Mutations in a minibinder directed at UPF0102 protein IPMB12_00420

The target, from Zophobihabitans entericus, has the sequence: MPTRNSGTRSLNKRQIGTRFEIIARDFLQHHGLIFIDQNCYFKGGEIDLIMQDGLCWVFVEVRFRRNSHFGSAAATVNSSKQQRLITSAMLWLQRQGLNPETEEYRFDIFAITGQEKQWITHVFGA

The starting binder, 65 residues long, has the sequence: QETFTVENKEELKEFSKDFHKRKGDDDLLEEVNILKSLDDEEFVKSEKEYFKYLFSVLGIRFVLQ

Predicted structure:
Amino acid sequence: MPTRNSGTRSLNKRQIGTRFEIIARDFLQHHGLIFIDQNCYFKGGEIDLIMQDGLCWVFVEVRFRRNSHFGSAAATVNSSKQQRLITSAMLWLQRQGLNPETEEYRFDIFAITGQEKQWITHVFGA
Amino acid sequence: QETFTVENKEELKEFSKDFHKRKGDDDLLEEVNILKSLDDEEFVKSEKEYFKYLFSVLGIRFVLQ
Repeated sequence: MPTRNSGTRSLNKRQIGTRFEIIARDFLQHHGLIFIDQNCYFKGGEIDLIMQDGLCWVFVEVRFRRNSHFGSAAATVNSSKQQRLITSAMLWLQRQGLNPETEEYRFDIFAITGQEKQWITHVFGA
Repeated sequence: QETFTVENKEELKEFSKDFHKRKGDDDLLEEVNILKSLDDEEFVKSEKEYFKYLFSVLGIRFVLQ
């Protein structure tokens, strides 16, 4: 006879670290994108979320903000971080056996401010 | 029910710093200046309320002991 074992389950920092991207993943899936992978690590960089929009690979930076008065601030990625994201995306494509020169891809930002969600596409070019 | 527990104010500060570095938007000058202007009690209150709400969106209970 199975008994319900309903105690509080404690999560550690590592388990929490991968949960935040789920908010963006669920939103983007609802909008028709296909989930590919999340929290992919590379030397010098990380890709938060990878989706596919038709034939286009979408590399998503997921941001959490305490307060947002304007969406334009969410669209900014400094040049150092842009380069790390581009390098990581190129490495990811190569790991999949894909040629970055022939694949269609883009970089998006998904910003979460409390209950507000902002999806900004084509934030910067490779 | 899943729970994430921070044992004290010092752990909250460390978690908050790491979270904002990894998941936040540290490039926003205004937000950085606001956080720097808070004293310890204001900072703890602000971050506790923020994470309580944020984790509730994930269905996770946030606890500061």

The site combines a target helix bearing I16, F20 and I23 with a strand bearing F64, edged by the basic residues R9, R19, R63, R65 and R66. The binder pairs its first strand with the target backbone at R9 and L11, and covers the nonpolar surface mainly with its first and third helices. All structures and effects on binding described here are computed estimates, not measurements. Each candidate is compared with the parent sequence, meaning the best design up to that point.

1. The first candidate carries F4→Y and V57→T. Binder F4, on the first strand, rests against target N12, K13 and I16, while V57, in the third helix, grazes target I23. Predicted affinity decreases, and the parent sequence is kept. No reliable binding pose emerges, so the loss cannot be traced to either mutation.

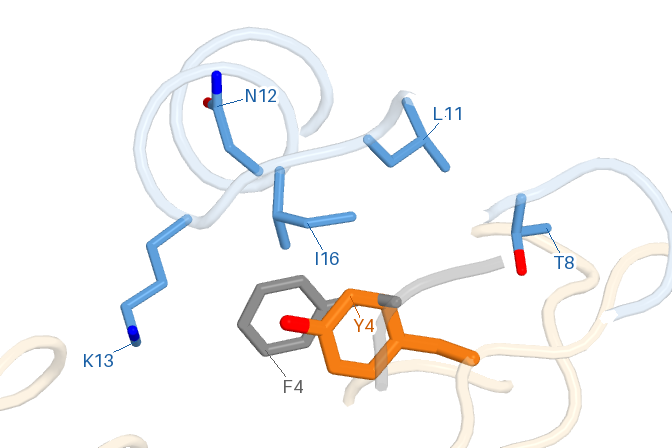
F4→Y beside target L11, N12, K13 and I16, with the old side chain in gray, the new one in orange and target residues in blue. In every panel, a dashed line is a polar contact in that particular model; the text follows the consensus of the predictions, so the two can differ.

2. F4→W alters the same strand position, while L28→Y replaces a binder loop residue lying against target R65. Computed binding goes down, and both are discarded. The binder's placement is uncertain; both side chains grow, so crowding is possible but unproven.

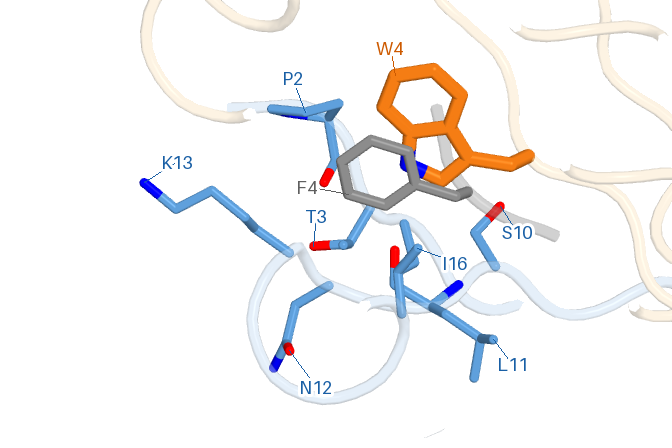
F4→W with target L11, N12, K13 and I16.

3. F19→R changes a first-helix residue touching target F20 and F64, and L58→W a third-helix residue touching target R19, F20 and I23. The modelled interaction gets much weaker, leaving the parent sequence in place. There is no trustworthy pose, although a charge and a bulky ring could each plausibly disturb this nonpolar patch.

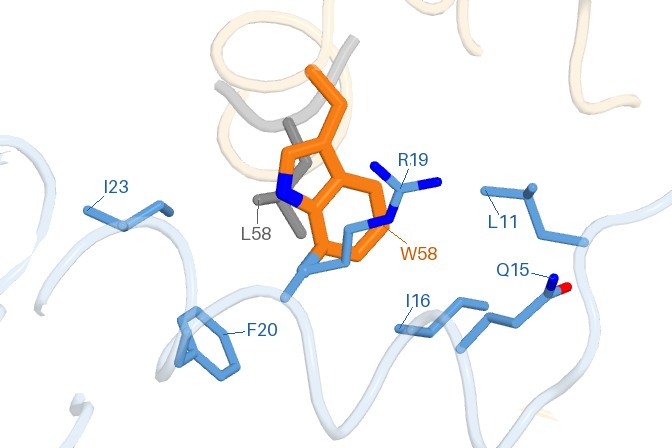
L58→W near target I16, R19, F20 and I23.

4. K23→Y is paired with V57→T. Binder K23, in the first helix, forms a salt bridge with target E21 and hydrogen bonds to the backbone of G17 and F64; V57 only brushes target I23. Predicted affinity increases, and this candidate becomes the parent sequence. Y23 keeps the backbone bond to target F64, hydrogen-bonds to E21 and fits against F20, E21, V62 and F64, while T57 meets target G114 and Q115. Binder D18 and R22 gain salt bridges to target K13 and E21, respectively. Tyrosine probably suits this mixed surface by combining a ring with a polar tip, though its effect is not separated from that of T57.

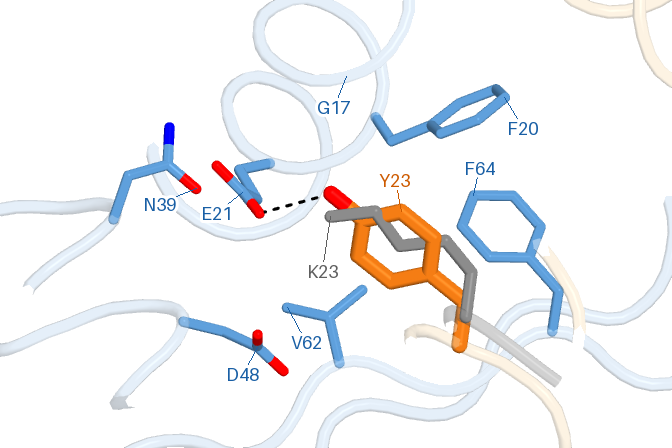
K23→Y among target G17, F20, E21, V62 and F64.

5. The next mutations are R22→S and F55→Y. Binder R22, in the first helix, bridges to target E21, E46 and D48 and hydrogen-bonds to N39 and Y41; F55, in the third, contacts target I16 and F20. Computed binding goes down, so neither is retained. The binder shifts, S22 merely skims target K13, Y55 has no stable partner, and the first strand loses bonds to target R9. Serine cannot neutralize the acidic cluster, and the tyrosine hydroxyl may be unwelcome on a nonpolar surface.

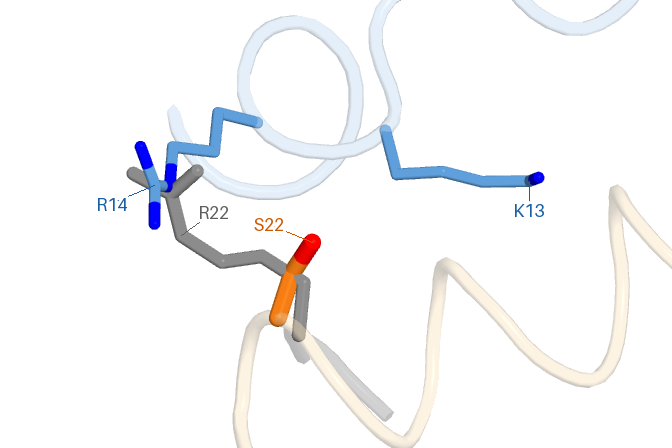
R22→S near target K13 and R14, with the old binder superimposed on the new pose.

6. Y23→L replaces the ring lying against target F20, E21, V62 and F64, and E47→D shortens a third-helix residue that forms a salt bridge with target R66. Predicted affinity decreases sharply, and the parent sequence stands. No dependable pose is found. Leucine lacks a hydroxyl for target E21 and aspartate may fall short of R66, so either could be responsible.

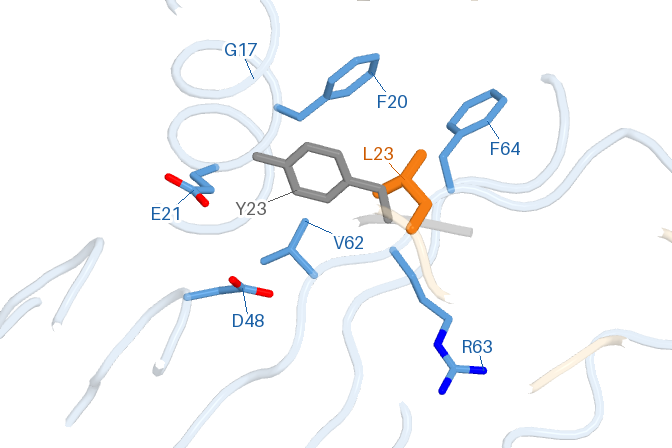
Y23→L with target F20, E21, V62 and F64.

7. This candidate combines D27→E, in a loop touching target T76, with L58→D, where the leucine covers target F20 and I23. The modelled interaction gets far weaker, and the pair is dropped. E27 finds no lasting contact. D58 still touches target I23 and gains a salt bridge to K117, but both it and binder Y23 lose contact with target F20. The new charge pair probably cannot repay the lost nonpolar packing.

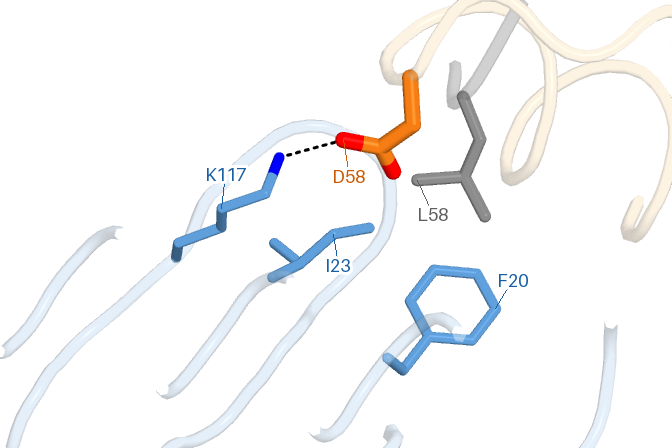
L58→D beside target F20, I23 and K117.

8. E2→Q neutralizes a strand residue that bridges to target R9 and R19 and touches L11, while D27→H changes the loop residue at target T76. Computed binding goes down steeply, and the parent sequence is unchanged. Q2 keeps target L11 and hydrogen-bonds to R19, but the salt bridges vanish, as does the backbone bond from binder Q1 to target R9. H27 moves to target F70. Both mutations remove negative charge from a binder facing many arginines, a likely source of the loss.

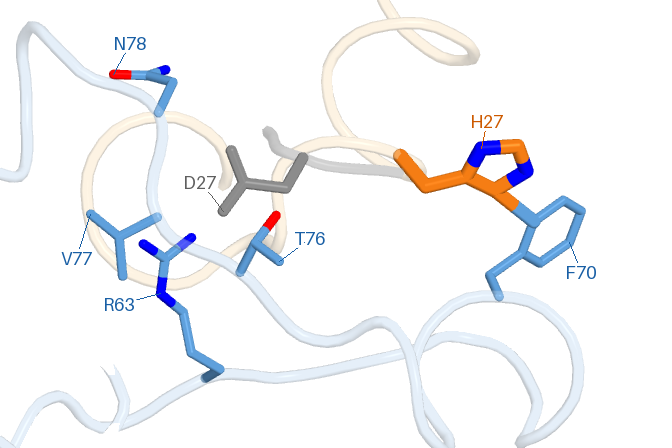
D27→H near target R63, F70, T76 and N78.

9. E2→D shortens the partner of target R9 and R19, and F55→Y adds a hydroxyl to the ring against target I16 and F20. Predicted affinity decreases greatly; neither mutation goes forward. The complex cannot be placed with confidence. Aspartate may lack the necessary reach, but F55→Y also featured in the loss of candidate 5.

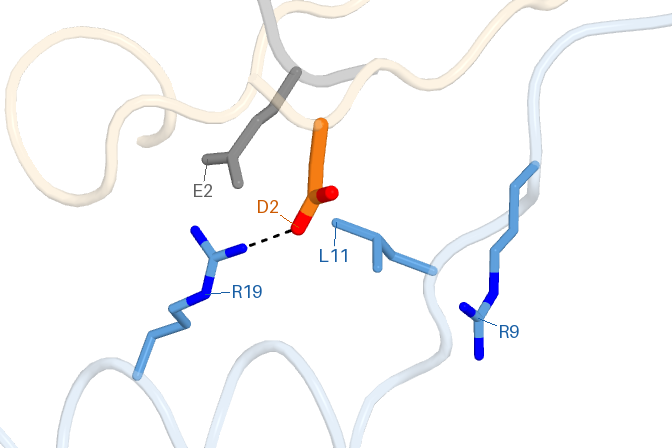
E2→D with target R9, L11 and R19.

10. T3→Q alters a strand residue whose backbone pairs with target R9 and L11, and K52→E reverses a third-helix charge that has no regular target contact. The modelled interaction gets stronger, and both enter the parent sequence. Q3 preserves the pairing and adds contact with target T8, while E52 stays clear of the target. The longer side chain may support the strand, or the more negative binder may better complement this basic site.

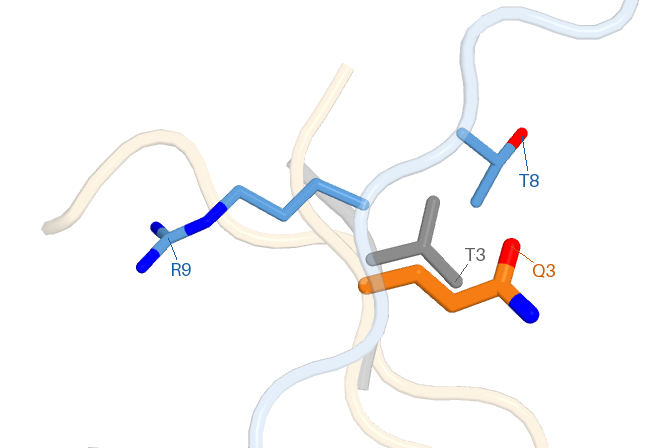
T3→Q beside target T8 and R9.

11. R22→K and Y23→Q change neighbours in the first helix: the arginine bridges to target E21, E46 and D48, and the tyrosine sits against target F20, E21, V62 and F64. Computed binding goes down, and the candidate is set aside. K22 scarcely reaches target E46, and Q23 retains only contact with F64. Positive charge alone seems not to reproduce arginine's broad bonding group, nor an amide the tyrosine ring, although the two effects are confounded.

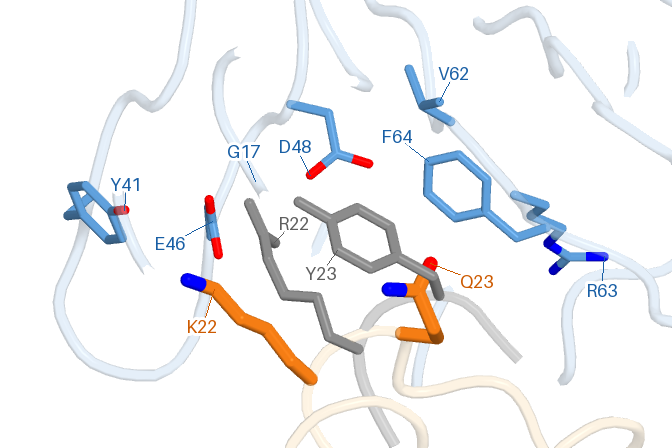
Y23→Q and R22→K with target E46, D48, V62 and F64.

12. Q1→L changes the terminal residue, whose backbone bonds to target G7 and R9, and Y23→R again replaces the ring between target F20 and E21. Predicted affinity decreases, so the parent sequence remains. L1 keeps the backbone bonds. R23 bridges to target E21 and D48 but leaves F20 and V62, and binder R22 loses its own bridges to E21 and D48. The adjacent arginines apparently compete for the same acids, exchanging partners while packing is lost.

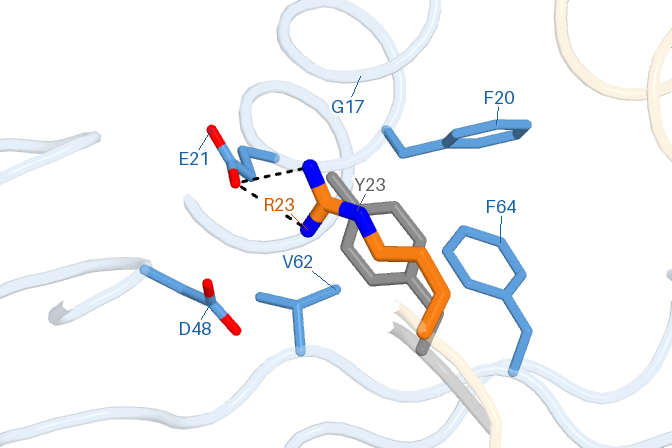
Y23→R among target F20, E21, D48 and F64.

13. Y50→S and L58→M both lie in the third helix, where the tyrosine leans on target R66 and the leucine on target F20 and I23. Computed binding goes up, making this the new parent sequence. S50 only grazes target F64 and R66, both of which binder H20 now contacts. M58 keeps target F20 and I23 and also engages R19 through packing and a backbone hydrogen bond. Binder Y23 gains packing against target G17 but leaves V62. Flexible methionine may follow the target helix more closely, and serine may make room for H20; neither is tested alone.

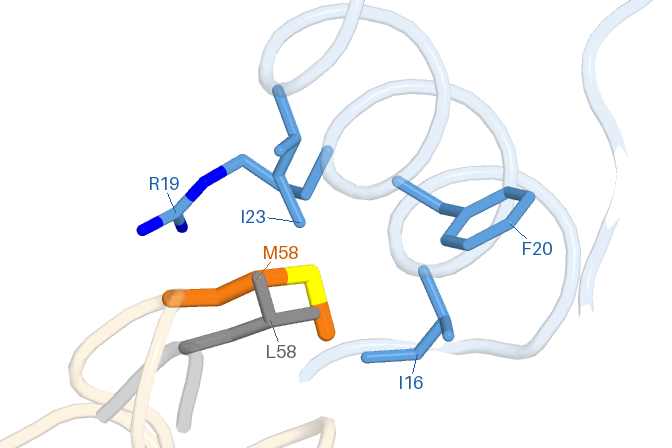
L58→M against target I16, R19, F20 and I23.

14. F4→Y is now combined with L28→W. Binder F4 touches target N12 and I16, whereas loop residue L28 no longer has a consistent partner. The modelled interaction gets weaker, and both are left behind. Y4 extends its contacts to target L11 and K13, and W28 remains unengaged. These contacts do not explain the decline.

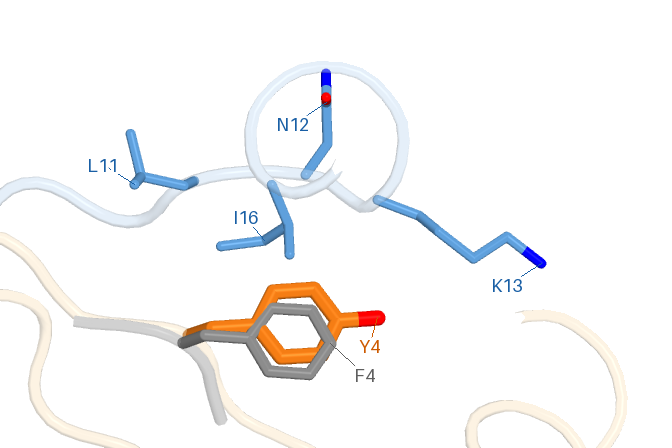
F4→Y with target L11, N12, K13 and I16.

15. L28→W is paired with L38→I, both at binder loop positions without sustained target contact. Predicted affinity decreases markedly, and the parent sequence is retained. W28 now lies against target F64, R65 and R66, while I38 makes no steady contact. Binder H20 loses target F64 and R66, and Y23 loses its hydrogen bond to target G17. The tryptophan may displace better interactions in this pose, or the branched isoleucine may disturb the binder's fold.

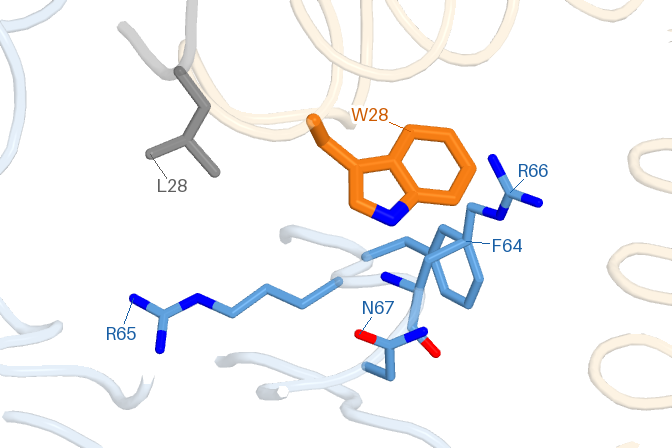
L28→W near target F64, R65 and R66, with the old binder superimposed on the new pose.

16. L28→W appears with V44→I, in the third helix; neither original residue holds a target contact. Computed binding is essentially unchanged, and the parent sequence is not replaced. Both new side chains stay off the target. W28 therefore seems tolerable here, suggesting that the preceding losses depend on the accompanying mutation or the pose.

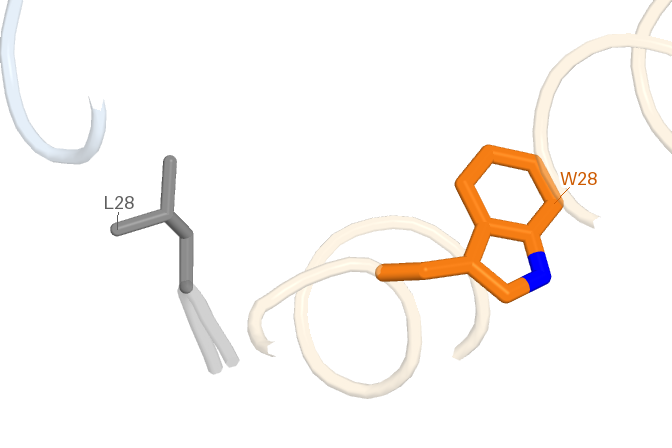
L28→W, with no target residue close enough to be drawn.

17. F4→Y, at target N12 and I16, is combined with Y53→V, a third-helix position touching target Q115. The modelled interaction stays about the same, and the parent sequence carries on. Y4 reproduces the phenylalanine's contacts, and V53 touches target G114 and Q115. Unless opposing effects cancel, position 4 can accept a hydroxyl and position 53 needs no ring.

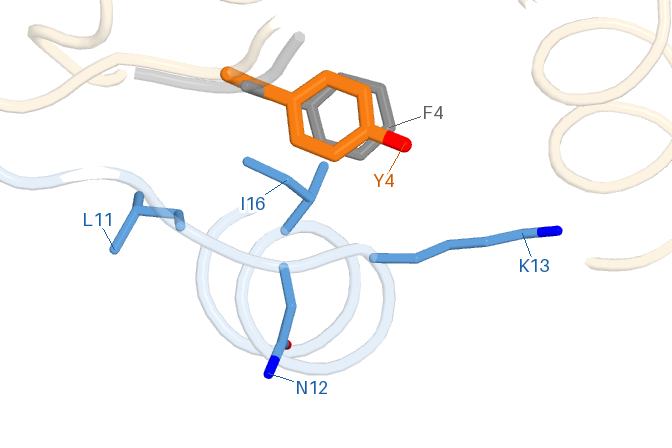
F4→Y alongside target L11, N12, K13 and I16.

18. Y23→L removes the side chain that contacts target G17, F20 and E21 and hydrogen-bonds to G17 and E21. F51→Q replaces a third-helix residue only marginally touching target F64. Computed binding goes down severely, and neither is adopted. No credible pose results. Both candidates with L23 suffer large losses, which points to the tyrosine, although Q51 might also loosen the binder's core.

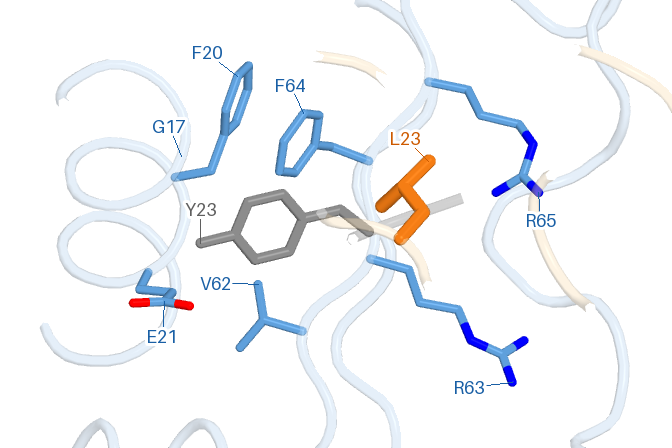
Y23→L among target G17, F20, E21 and F64.

19. E2→R reverses the charge facing target R9 and R19, and F4→Q removes the ring against target N12 and I16. Predicted affinity decreases drastically, and the parent sequence is kept. The pose is unresolved, but repulsion between arginines and lost nonpolar contact are both reasonable explanations.

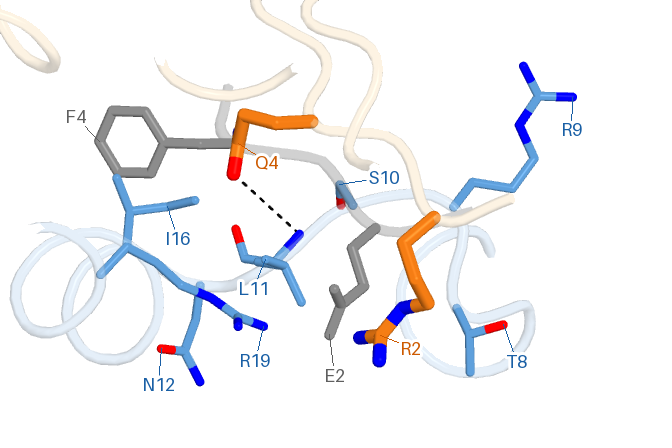
F4→Q and E2→R with target R9, N12, I16 and R19.

The best design overall is candidate 13, which carries T3→Q, K23→Y, Y50→S, K52→E, V57→T and L58→M. Its modelled interaction is far stronger than that of the starting binder, and its interface is predicted with confidence.

Its sequence is: QEQFTVENKEELKEFSKDFHKRYGDDDLLEEVNILKSLDDEEFVKSEKESFEYLFSTMGIRFVLQ

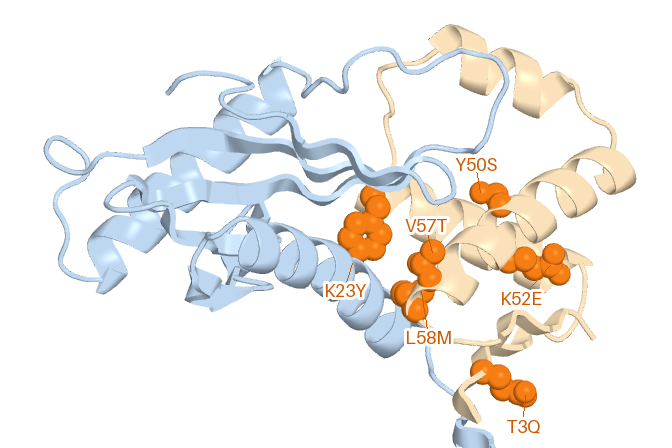
The final complex, with the target in pale blue, the binder in pale orange and side chains that differ from the start as orange spheres.

Because mutations were made in pairs, preferences at single positions remain inferences. The predictions favor a binder whose first three residues pair with the target backbone at G7, R9 and L11, followed by phenylalanine, or possibly tyrosine, at position 4 against target I16. They favor nonpolar cover for target I16, F20, I23 and F64, supplied by binder F19, L54, F55, M58 and I60. At position 23 the preferred residue is tyrosine, which both touches target F20 and hydrogen-bonds to E21.

Around this centre, the predictions favor complementary charges: binder E2 for target R9 and R19, D18 for target K13, D25 for target R63 and R65, E47 for target R66, and R22 for the target's acidic E21, E46 and D48. Binder positions 50 and 53 appear able to take smaller side chains. The changes to avoid, on this computed evidence, are shortening, neutralizing or reversing E2, replacing R22 or Y23, adding a hydroxyl at 55, and placing charge at 19 or 58. Large rings at 28 or 58 bring no predicted benefit, and new contacts do not appear to help when they displace established ones.